The target was a bacterial inositol-1-monophosphatase, an enzyme that removes the phosphate from inositol monophosphate. The site comprised a patch of leucine, threonine and glycine residues, bordered by polar loops and a rim rich in lysine and arginine. All structures and binding effects described here were inferred by computation, not observed experimentally.

Target sequence: MHPILNIATIAAKEAGEFIANQLNNIDRISIEEKGRNDYVSEVDKHAEQIIIDTIRKYYPEHSIKAEESGHHKTDSDFEWIIDPLDGTTNFLHQFPQFAVSIAVTEKGRLTHGVVYDPLKDELFSASRGEGARLNNYRIRVSEQKTLQNALMATGIPYYDFDYVDAYLESLKQFMLSTAGIRRAGSAALDLAYVACGRVDGYWELKLKPWDIAAGALIVMEAGGLVTDFKGGNNFLESGNLIAANGKMLKEMAKIIGQTIPEEYRR

Starting design, an 81-residue minibinder: DDDDDDESYYNMNKAYDYARKAADVALTDADAFRRYYEQAKGYASKLDLEDREFIYNYYKSQAEDGEVFFTEEELRELFGL

This is the structural model for those sequences.
């Protein structure tokens, strides 16, 4: 295991253990919804601090981009991209689909990634050139070749009404073309599930780098492809991505090109 | 039929896998680069034009952004374009 991936793994597991312990406390918090939302926000911040403290202990000069605390840039070639709790709404409702996501870039290239599901105790990990793993087992994307028999993952962009109509058209075409759609509420886990073959493809819009960086590397190291909506590699910046095996991704990209206007495919 | 689809899928995945391996060693191991490059080329030659163009454009975008280290000429030769 590469030393950086080892530290990412330690950080993800420590944060994940904290998050899982805090899940049991949600029922003991005030019956007022505001109290639960404040509690979940503090869980996010504390889990992020666990990760940052672990990184700083071993790599104090590395840059960090984190959902809660923002971007701490240094002169280092290495940058950590952190989402301490992907699936915050799921966590709030005790829906058991959330994860810690940690990625590392070297000179802007994705080199390491972990996605840790603390409830299932499933660590998805990869280093560039070394393949992808679920715990101690090598994983690969599915061999599903046709849309008709494919299971898809996606997310719903509730916050941008102009985008919603384009998204719904894409959802309609995938519904008509595939065996099923899952909207589980964690982008990091959706990508990890593509990487291990639990779902055959994934598409979503308007994500942040910390939602997708680790999962994208894990898919690619599992033999899949990840593209933006134009077939390129701008997905960390645009937040728009498709992930699947190469045959499946090509077919998904045709649907995306037919349903999402060019101005939204950036 | 199903056998043709399975072989096309296998060849496409192998072409991707070896092209990525070649890119990873392009600056550090010329012998390994050539071996992986020729493997990728062999698998790519079994793909139809549409599939070869798709993979070519994927790696061209990666190379333009500095993510992989292929020249334009290397990519065109690899995919028979």
């Amino acid at each position: 295991m590469h030393p950086i991936l080892n530290i990412a793994t330690i950080a993800a597991k420590e944060a994940g253990e904290f998050i899982a312990n805090q899940l049991n406390n949600i029922d003991r918090i005030s019956i007022e919804e505001k109290g639960r939302n404040d509690y979940v926000s503090e869980v996010d911040k504390h889990a992020e601090q666990i990760i940052i403290d672990t990184i700083r202990k071993y790599y104090p000069e590395h840059s960090i981009k984190a959902e809660e605390s923002g971007h701490h840039k240094t002169d280092s070639d290495f940058e950590w991209i952190i989402d301490p709790l992907d699936g915050t709404t799921n966590f709030l409702h005790q829906f058991p689909q959330f994860a810690v996501s940690i990625a590392v870039t070297e000179k802007g290239r994705l080199t390491h990634g972990v996605v840790y599901d603390p409830l299932k105790d499933e660590l998805f990990s990869a280093s560039r050139g070394e393949g992808a793993r679920l715990n101690n087992y090598r994983i690969r994307v599915s061999e599903q070749k046709t849309l008709q028999n494919a299971l898809m993952a996606t997310g719903i962009p509730y916050y941008d009404f102009d985008y919603v109509d384009a998204y719904l058209e894409s959802l309609k075409q995938f519904m008509l073309s595939t065996a099923g759609i899952r909207r589980a509420g964690s982008a990091a886990l959706d990508l990890a599930y593509v990487a291990c073959g639990r779902v055959d493809g994934y598409w979503e819009l308007k994500l942040k780098p910390w939602d997708i960086a680790a999962g994208a590397l894990i898919v690619m190291e599992a033999g899949g492809l990840v593209t933006d909506f134009k077939g390129g590699n701008n997905f960390l910046e645009s937040g728009n991505l498709i992930a699947a095996n190469g045959k499946m991704l090509k077919e998904m990209a045709k649907i995306i090109g037919q349903t999402i206007p060019e101005e939204y495919r950036r | 039929d199903d056998d043709d689809d399975d072989e096309s899928y296998y060849n496409m995945n192998k072409a991707y896998d070896y092209a990525r391996k070649a890119a990873d060693v392009a600056l550090t191991d010329a012998d390994a680069f050539r071996r992986y490059y020729e493997q990728a080329k062999g698998y790519a030659s079994k793909l139809d034009l549409e599939d070869r163009e798709f993979i070519y454009n994927y790696y061209k975008s990666q190379a333009e952004d500095g993510e992989v280290f292929f020249t334009e000429e290397e990519l065109r030769e690899l995919f028979g374009l």

The binder met the site with helix 1, helix 3 and the loop after helix 3. Each variant was built on, and compared with, the current lead, initially the starting design.

The first variant combined S8V, D65I and E67L. Binder Ser8 in helix 1 hydrogen-bonded to target Lys247, and Asp65 in helix 3 to target Asn233; Glu67 in the loop lay against target Arg109 and held target Arg128 through a salt bridge and a backbone hydrogen bond. With these substitutions introduced, the predicted affinity fell. The binder could not be placed reliably, so its new contacts were unknown. Nonpolar side chains probably suited these polar partners poorly, although no single substitution could be blamed.

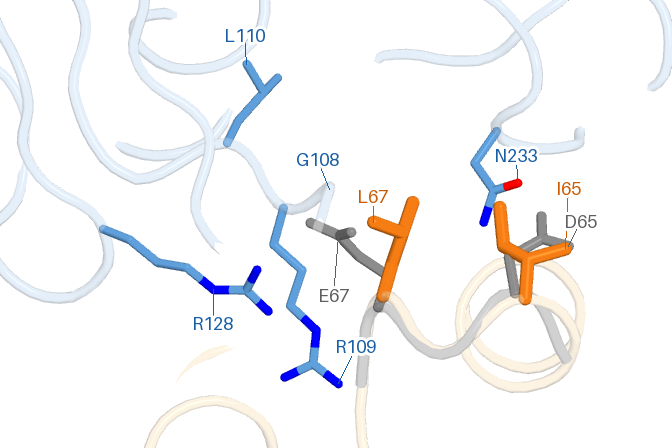
E67L and D65I near target Arg109, Arg128 and Asn233, with old side chains in gray, new ones in orange and target residues in blue. Only one of the repeated predictions is pictured each time, with dashes for its possible hydrogen bonds; the text follows the consensus of the predictions, so the two can differ.

D51Y, G66Y and F69W were made together. Binder Asp51 in helix 3 formed salt bridges with target Lys247 and Lys250, while loop residues Gly66 and Phe69 only grazed target Arg109. For this variant, modelled binding deteriorated sharply, and no dependable bound arrangement emerged. Loss of the carboxylate between the lysines was one plausible cause, and added bulk in the loop another.

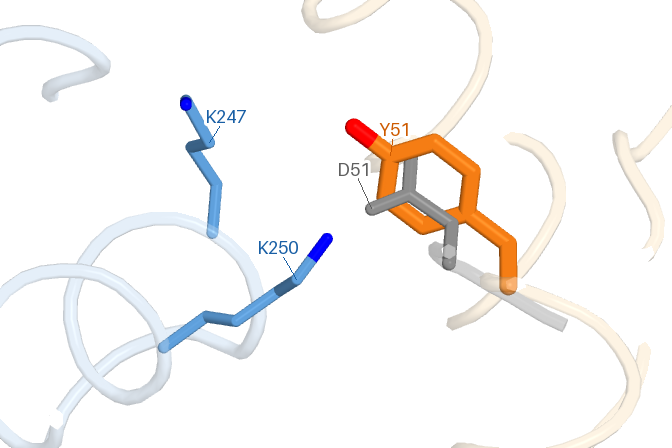
D51Y with target Lys247 and Lys250.

Another variant carried D17E, F54L and E67D. Binder Asp17 in helix 1 paired with target Arg140, Phe54 in helix 3 rested on target Leu249 and Lys250, and Glu67 engaged target Arg109 and Arg128. According to the model, the combination likely diminished binding. The geometry of the complex was uncertain. Because every charge was retained, the result suggested that the reach of the acids, the size of the hydrophobic side chain, or both, mattered.

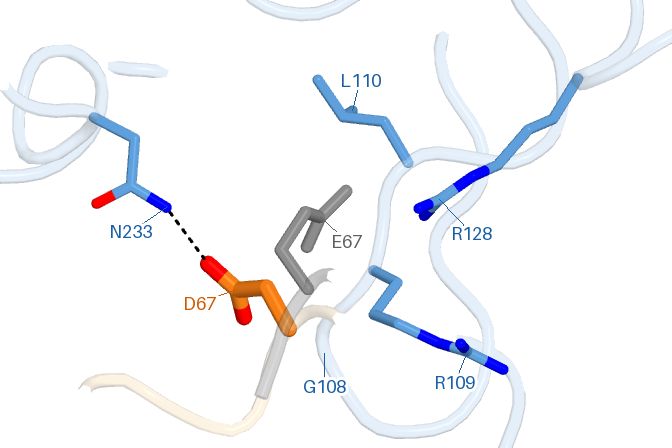
E67D with target Arg109, Leu110 and Arg128.

E50D shortened a binder acid in helix 3 that bridged target Lys250 and Lys254. Against the target, the variant was predicted to perform on par with the current lead, and it was not adopted. Asp50 kept only the salt bridge to target Lys250, implying that the bridge to Lys254 added little.

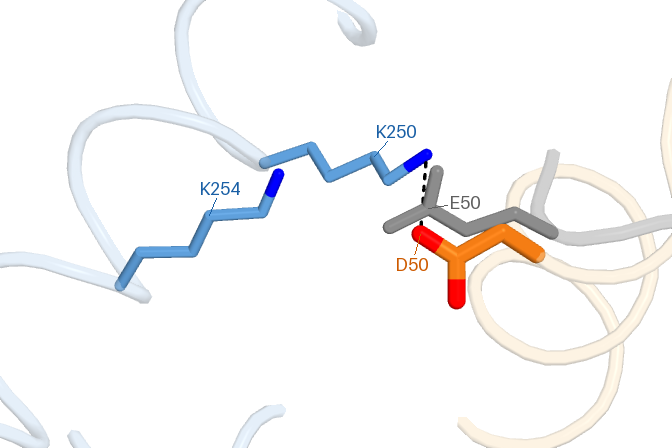
E50D with target Lys250 and Lys254.

S61Y enlarged a helix 3 residue that made only slight contact with target Gly232 and Asn233. With S61Y introduced, the computed affinity held steady, and the starting design remained the lead. The ring lay against target Gly231 and Gly232, so this loop appeared to accommodate bulk without rewarding it.

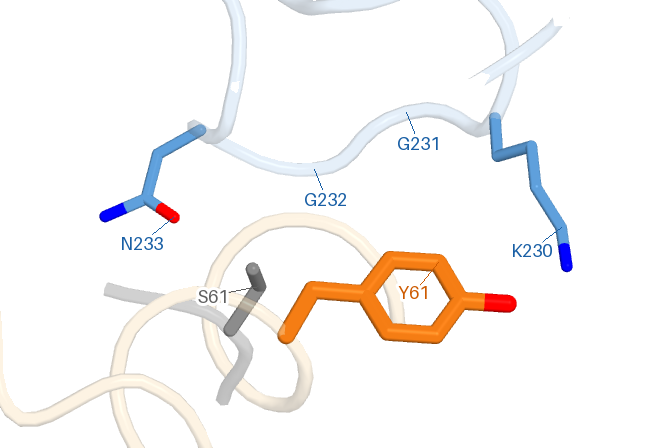
S61Y beside the target loop from Lys230 to Asn233.

Y9F and D24L both altered helix 1. Binder Tyr9 hydrogen-bonded to the backbone of target Ser142 and nestled among target Glu143, Lys145, Asn245 and Lys247; Asp24 formed a salt bridge with target Arg128. For this variant, predicted binding improved, and it became the current lead. Phe9 preserved the packing without the hydrogen bond, and Leu24 leaned on target Arg128. The hydroxyl thus seemed dispensable, and leucine may have suited the aliphatic part of the arginine, but the two contributions were not separated.

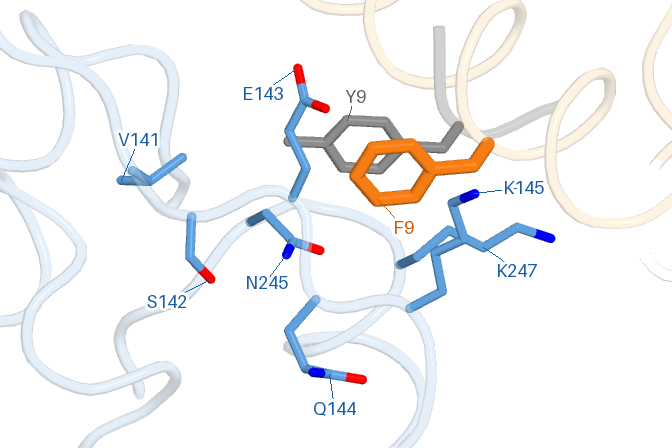
Y9F among target Ser142, Glu143, Lys145, Asn245 and Lys247.

Y16H replaced a helix 1 tyrosine that sat against target Leu225 and Gly246. The model indicated that Y16H likely enhanced binding, and it was carried forward. His16 stayed on target Leu225 and added a hydrogen bond to the backbone of target Gly224, while binder Phe54 gained contact with the same leucine. The smaller ring probably satisfied an exposed backbone group while leaving room for closer packing.

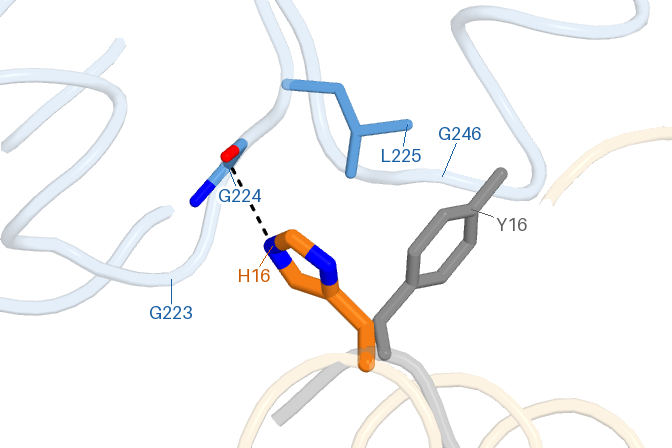
Y16H with target Gly223, Gly224, Leu225 and Gly246.

S61A and D65S were paired in helix 3. In the current lead, Ser61 contacted target Gly232 and hydrogen-bonded to the backbone of target Asn233, which binder Asp65 now scarcely reached. Against the target, the variant was predicted to outperform the current lead, and both substitutions were kept. Ala61 still rested on target Gly232, and Ser65 hydrogen-bonded to target Asn233, although binder Gln62 lost its packing there. Small side chains may together have fitted this loop more closely.

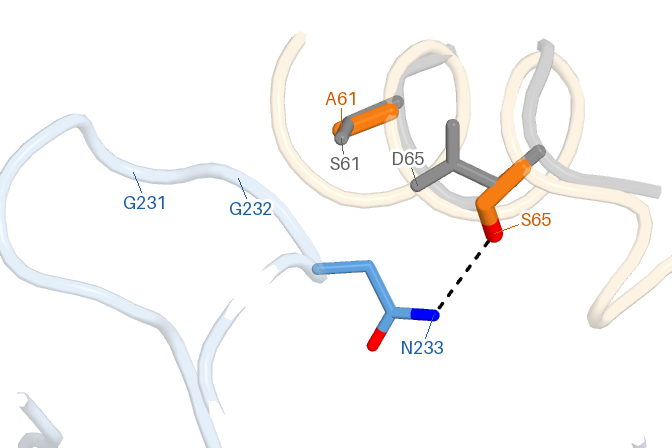
S61A and D65S with target Gly231, Gly232 and Asn233.

G66W changed the binder loop glycine that lightly touched target Arg109. With G66W introduced, the expected affinity fell, and glycine was retained. Trp66 made a hydrogen bond to target Arg109 through its backbone, while binder Gln62 lost the hydrogen bond it made to target Asn233 in the lead. Glycine permits backbone conformations that other residues resist, so tryptophan may have disturbed the end of helix 3.

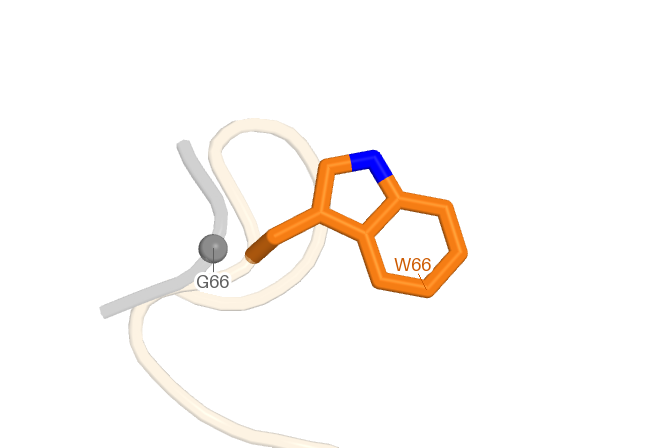
G66W in the binder, with no target residue close enough to be drawn.

E50Q and Y58V affected two helix 3 residues: Glu50, which paired with target Lys250 and Lys254, and Tyr58, which covered target Leu225 and Thr227. For this variant, modelled binding deteriorated, and the lead was unchanged. Gln50 formed neither salt bridge. Val58 kept its partners, but binder Phe54 lost contact with target Leu225 and Gly246, and binder Gln62 lost its hydrogen bond. Either the missing charge or looser packing around valine could have been responsible.

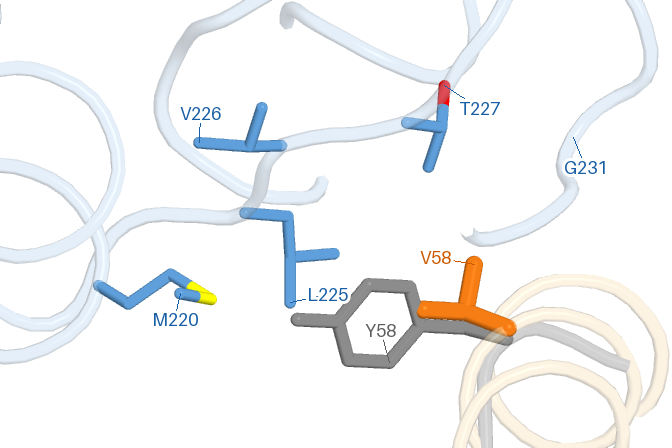
Y58V with target Met220, Leu225, Val226 and Thr227.

A61E and E67I replaced the binder alanine on target Gly232 and the loop glutamate bound to target Arg128. By the model's account, the pair likely diminished binding, and it was set aside. Glu61 still met target Gly232. Ile67 retained the backbone hydrogen bond but could not form the salt bridge, and binder Phe54 came away from target Gly246. Since position 61 had earlier tolerated tyrosine, the lost salt bridge seemed the likelier cause, though a cost from the charge at 61 was not excluded.

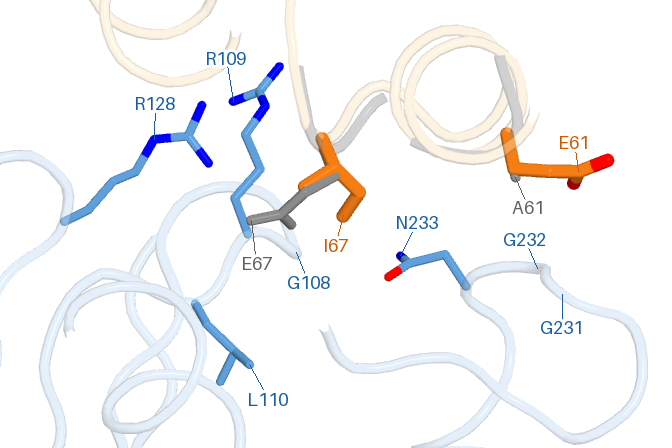
E67I and A61E with target Arg109, Arg128, Gly232 and Asn233.

R20V was combined with Q62S. Binder Arg20 in helix 1 formed a salt bridge with target Glu221 while lying near the like charge of target Arg128; Gln62 in helix 3 hydrogen-bonded to target Asn233. Against the target, the variant was predicted to perform far worse than the current lead, and it was dropped. Val20 found no lasting partner, and Ser62 only brushed target Asn233. Binder Leu24 gained contact with target Gly129, whereas Phe54 lost target Gly246. Losing the polar links apparently outweighed any relief of repulsion between the arginines.

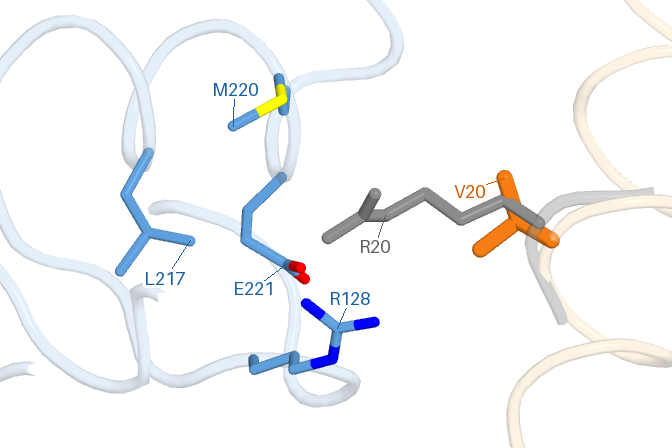
R20V with target Arg128, Leu217, Met220 and Glu221.

E50G and E67K changed the binder acids facing target Lys250 and Lys254 on one side and target Arg128 on the other. With both introduced, the computed affinity fell steeply, and neither was kept. The salt bridges at both positions disappeared, although Lys67 kept its backbone hydrogen bond and added one to the backbone of target Gly108. Binder Gln62 exchanged its hydrogen bond for packing, Leu24 gained target Gly129, and Phe54 lost target Gly246. A lysine beside arginines was probably unfavorable, and glycine may also have destabilized helix 3.

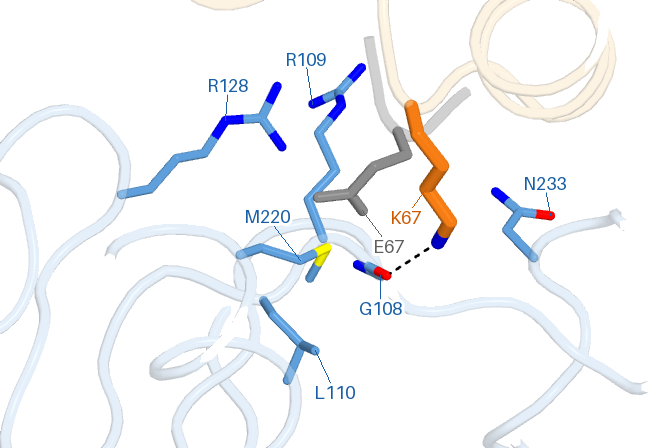
E67K with target Gly108, Arg109 and Arg128.

D5E, N13T and I55L involved binder residues with little direct contact. In helix 1, Asp5 now only skimmed target Lys145 and Asn13 had no consistent partner; in helix 3, Ile55 just reached target Leu225. For this variant, predicted binding improved, and it became the current lead. Glu5 and Leu55 remained marginal contacts, and Thr13 lightly touched target Arg140. The contacts did not explain the gain.

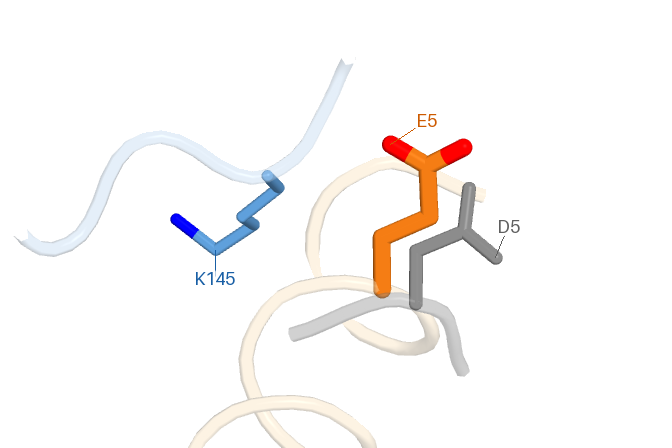
D5E with target Lys145.

E5D restored the original residue where binder Glu5 grazed target Lys145. The model suggested that E5D likely had no effect on binding, and Glu5 stayed. Asp5 made similarly slight contact, so the preceding gain probably came from N13T, I55L or both.

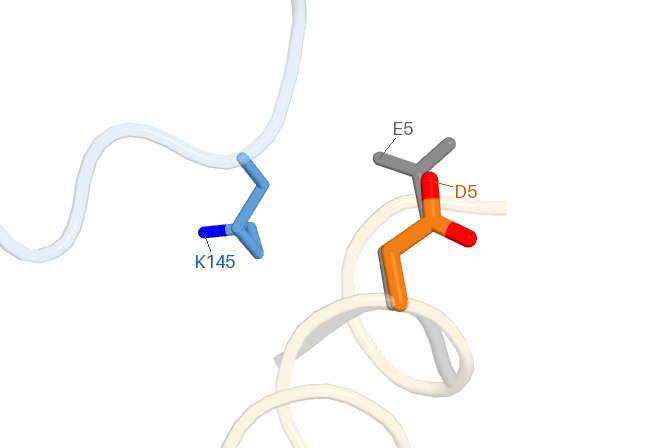
E5D with target Lys145.

S8Q lengthened the helix 1 residue that hydrogen-bonded to target Lys247. Against the target, the variant was predicted to match the current lead, and Ser8 was retained. Gln8 hardly contacted the lysine, suggesting that this hydrogen bond contributed little.

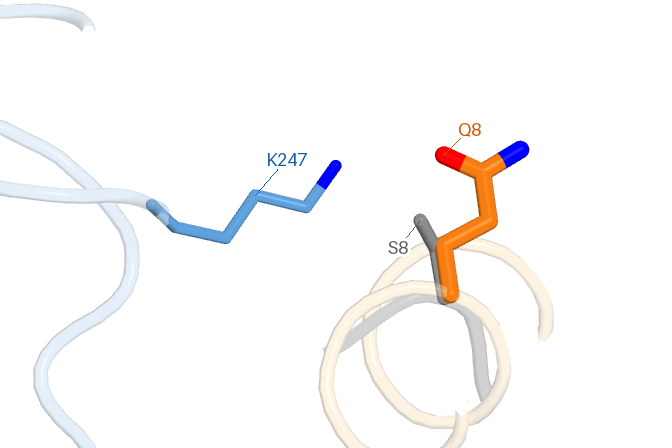
S8Q with target Lys247.

The best design overall carried D5E, Y9F, N13T, Y16H, D24L, I55L, S61A and D65S. It was predicted to bind far better than the starting design, and its interface was modelled with confidence.

Final sequence: DDDDEDESFYNMTKAHDYARKAALVALTDADAFRRYYEQAKGYASKLDLEDREFLYNYYKAQAESGEVFFTEEELRELFGL

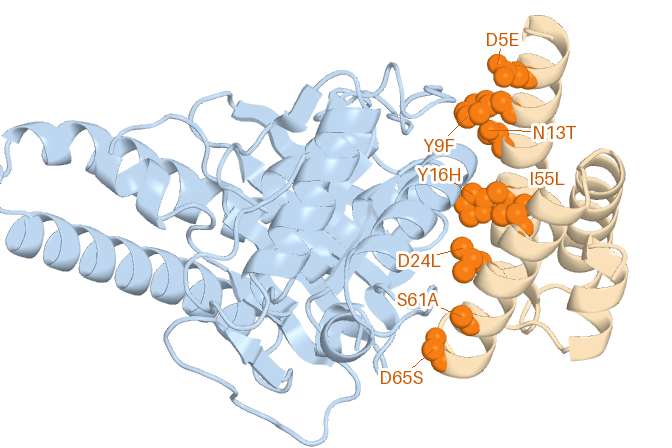
The final complex, with the target in pale blue, the binder in pale orange and side chains that differ from the start as orange spheres.

Taken together, the predictions favored a hydrophobic center, with binder Phe54 and Tyr58 over target Leu225 and its neighbors, and binder Phe9 and Met12 against target Lys247. At binder position 16, they preferred histidine, which both packed and bonded to the target backbone; this was the only gain traced to a single substitution. Around the center, the best design kept acids at 6, 17, 50, 51 and 67 opposite target lysines and arginines, Arg20 opposite target Glu221, and Leu24 against target Arg128. At the target loop containing Gly232 and Asn233, the favored arrangement was small binder residues at 61 and 65 with a hydrogen-bonding Gln62. Thr13 and Leu55 accompanied a gain that remained unexplained, whereas positions 5 and 8 tolerated polar alternatives and position 50 accepted either acid. The predictions disfavored tryptophan in place of Gly66, as well as combinations that removed complementary charges, replaced Glu67 even with aspartate, or traded the rings at 54 or 58 for smaller aliphatic side chains.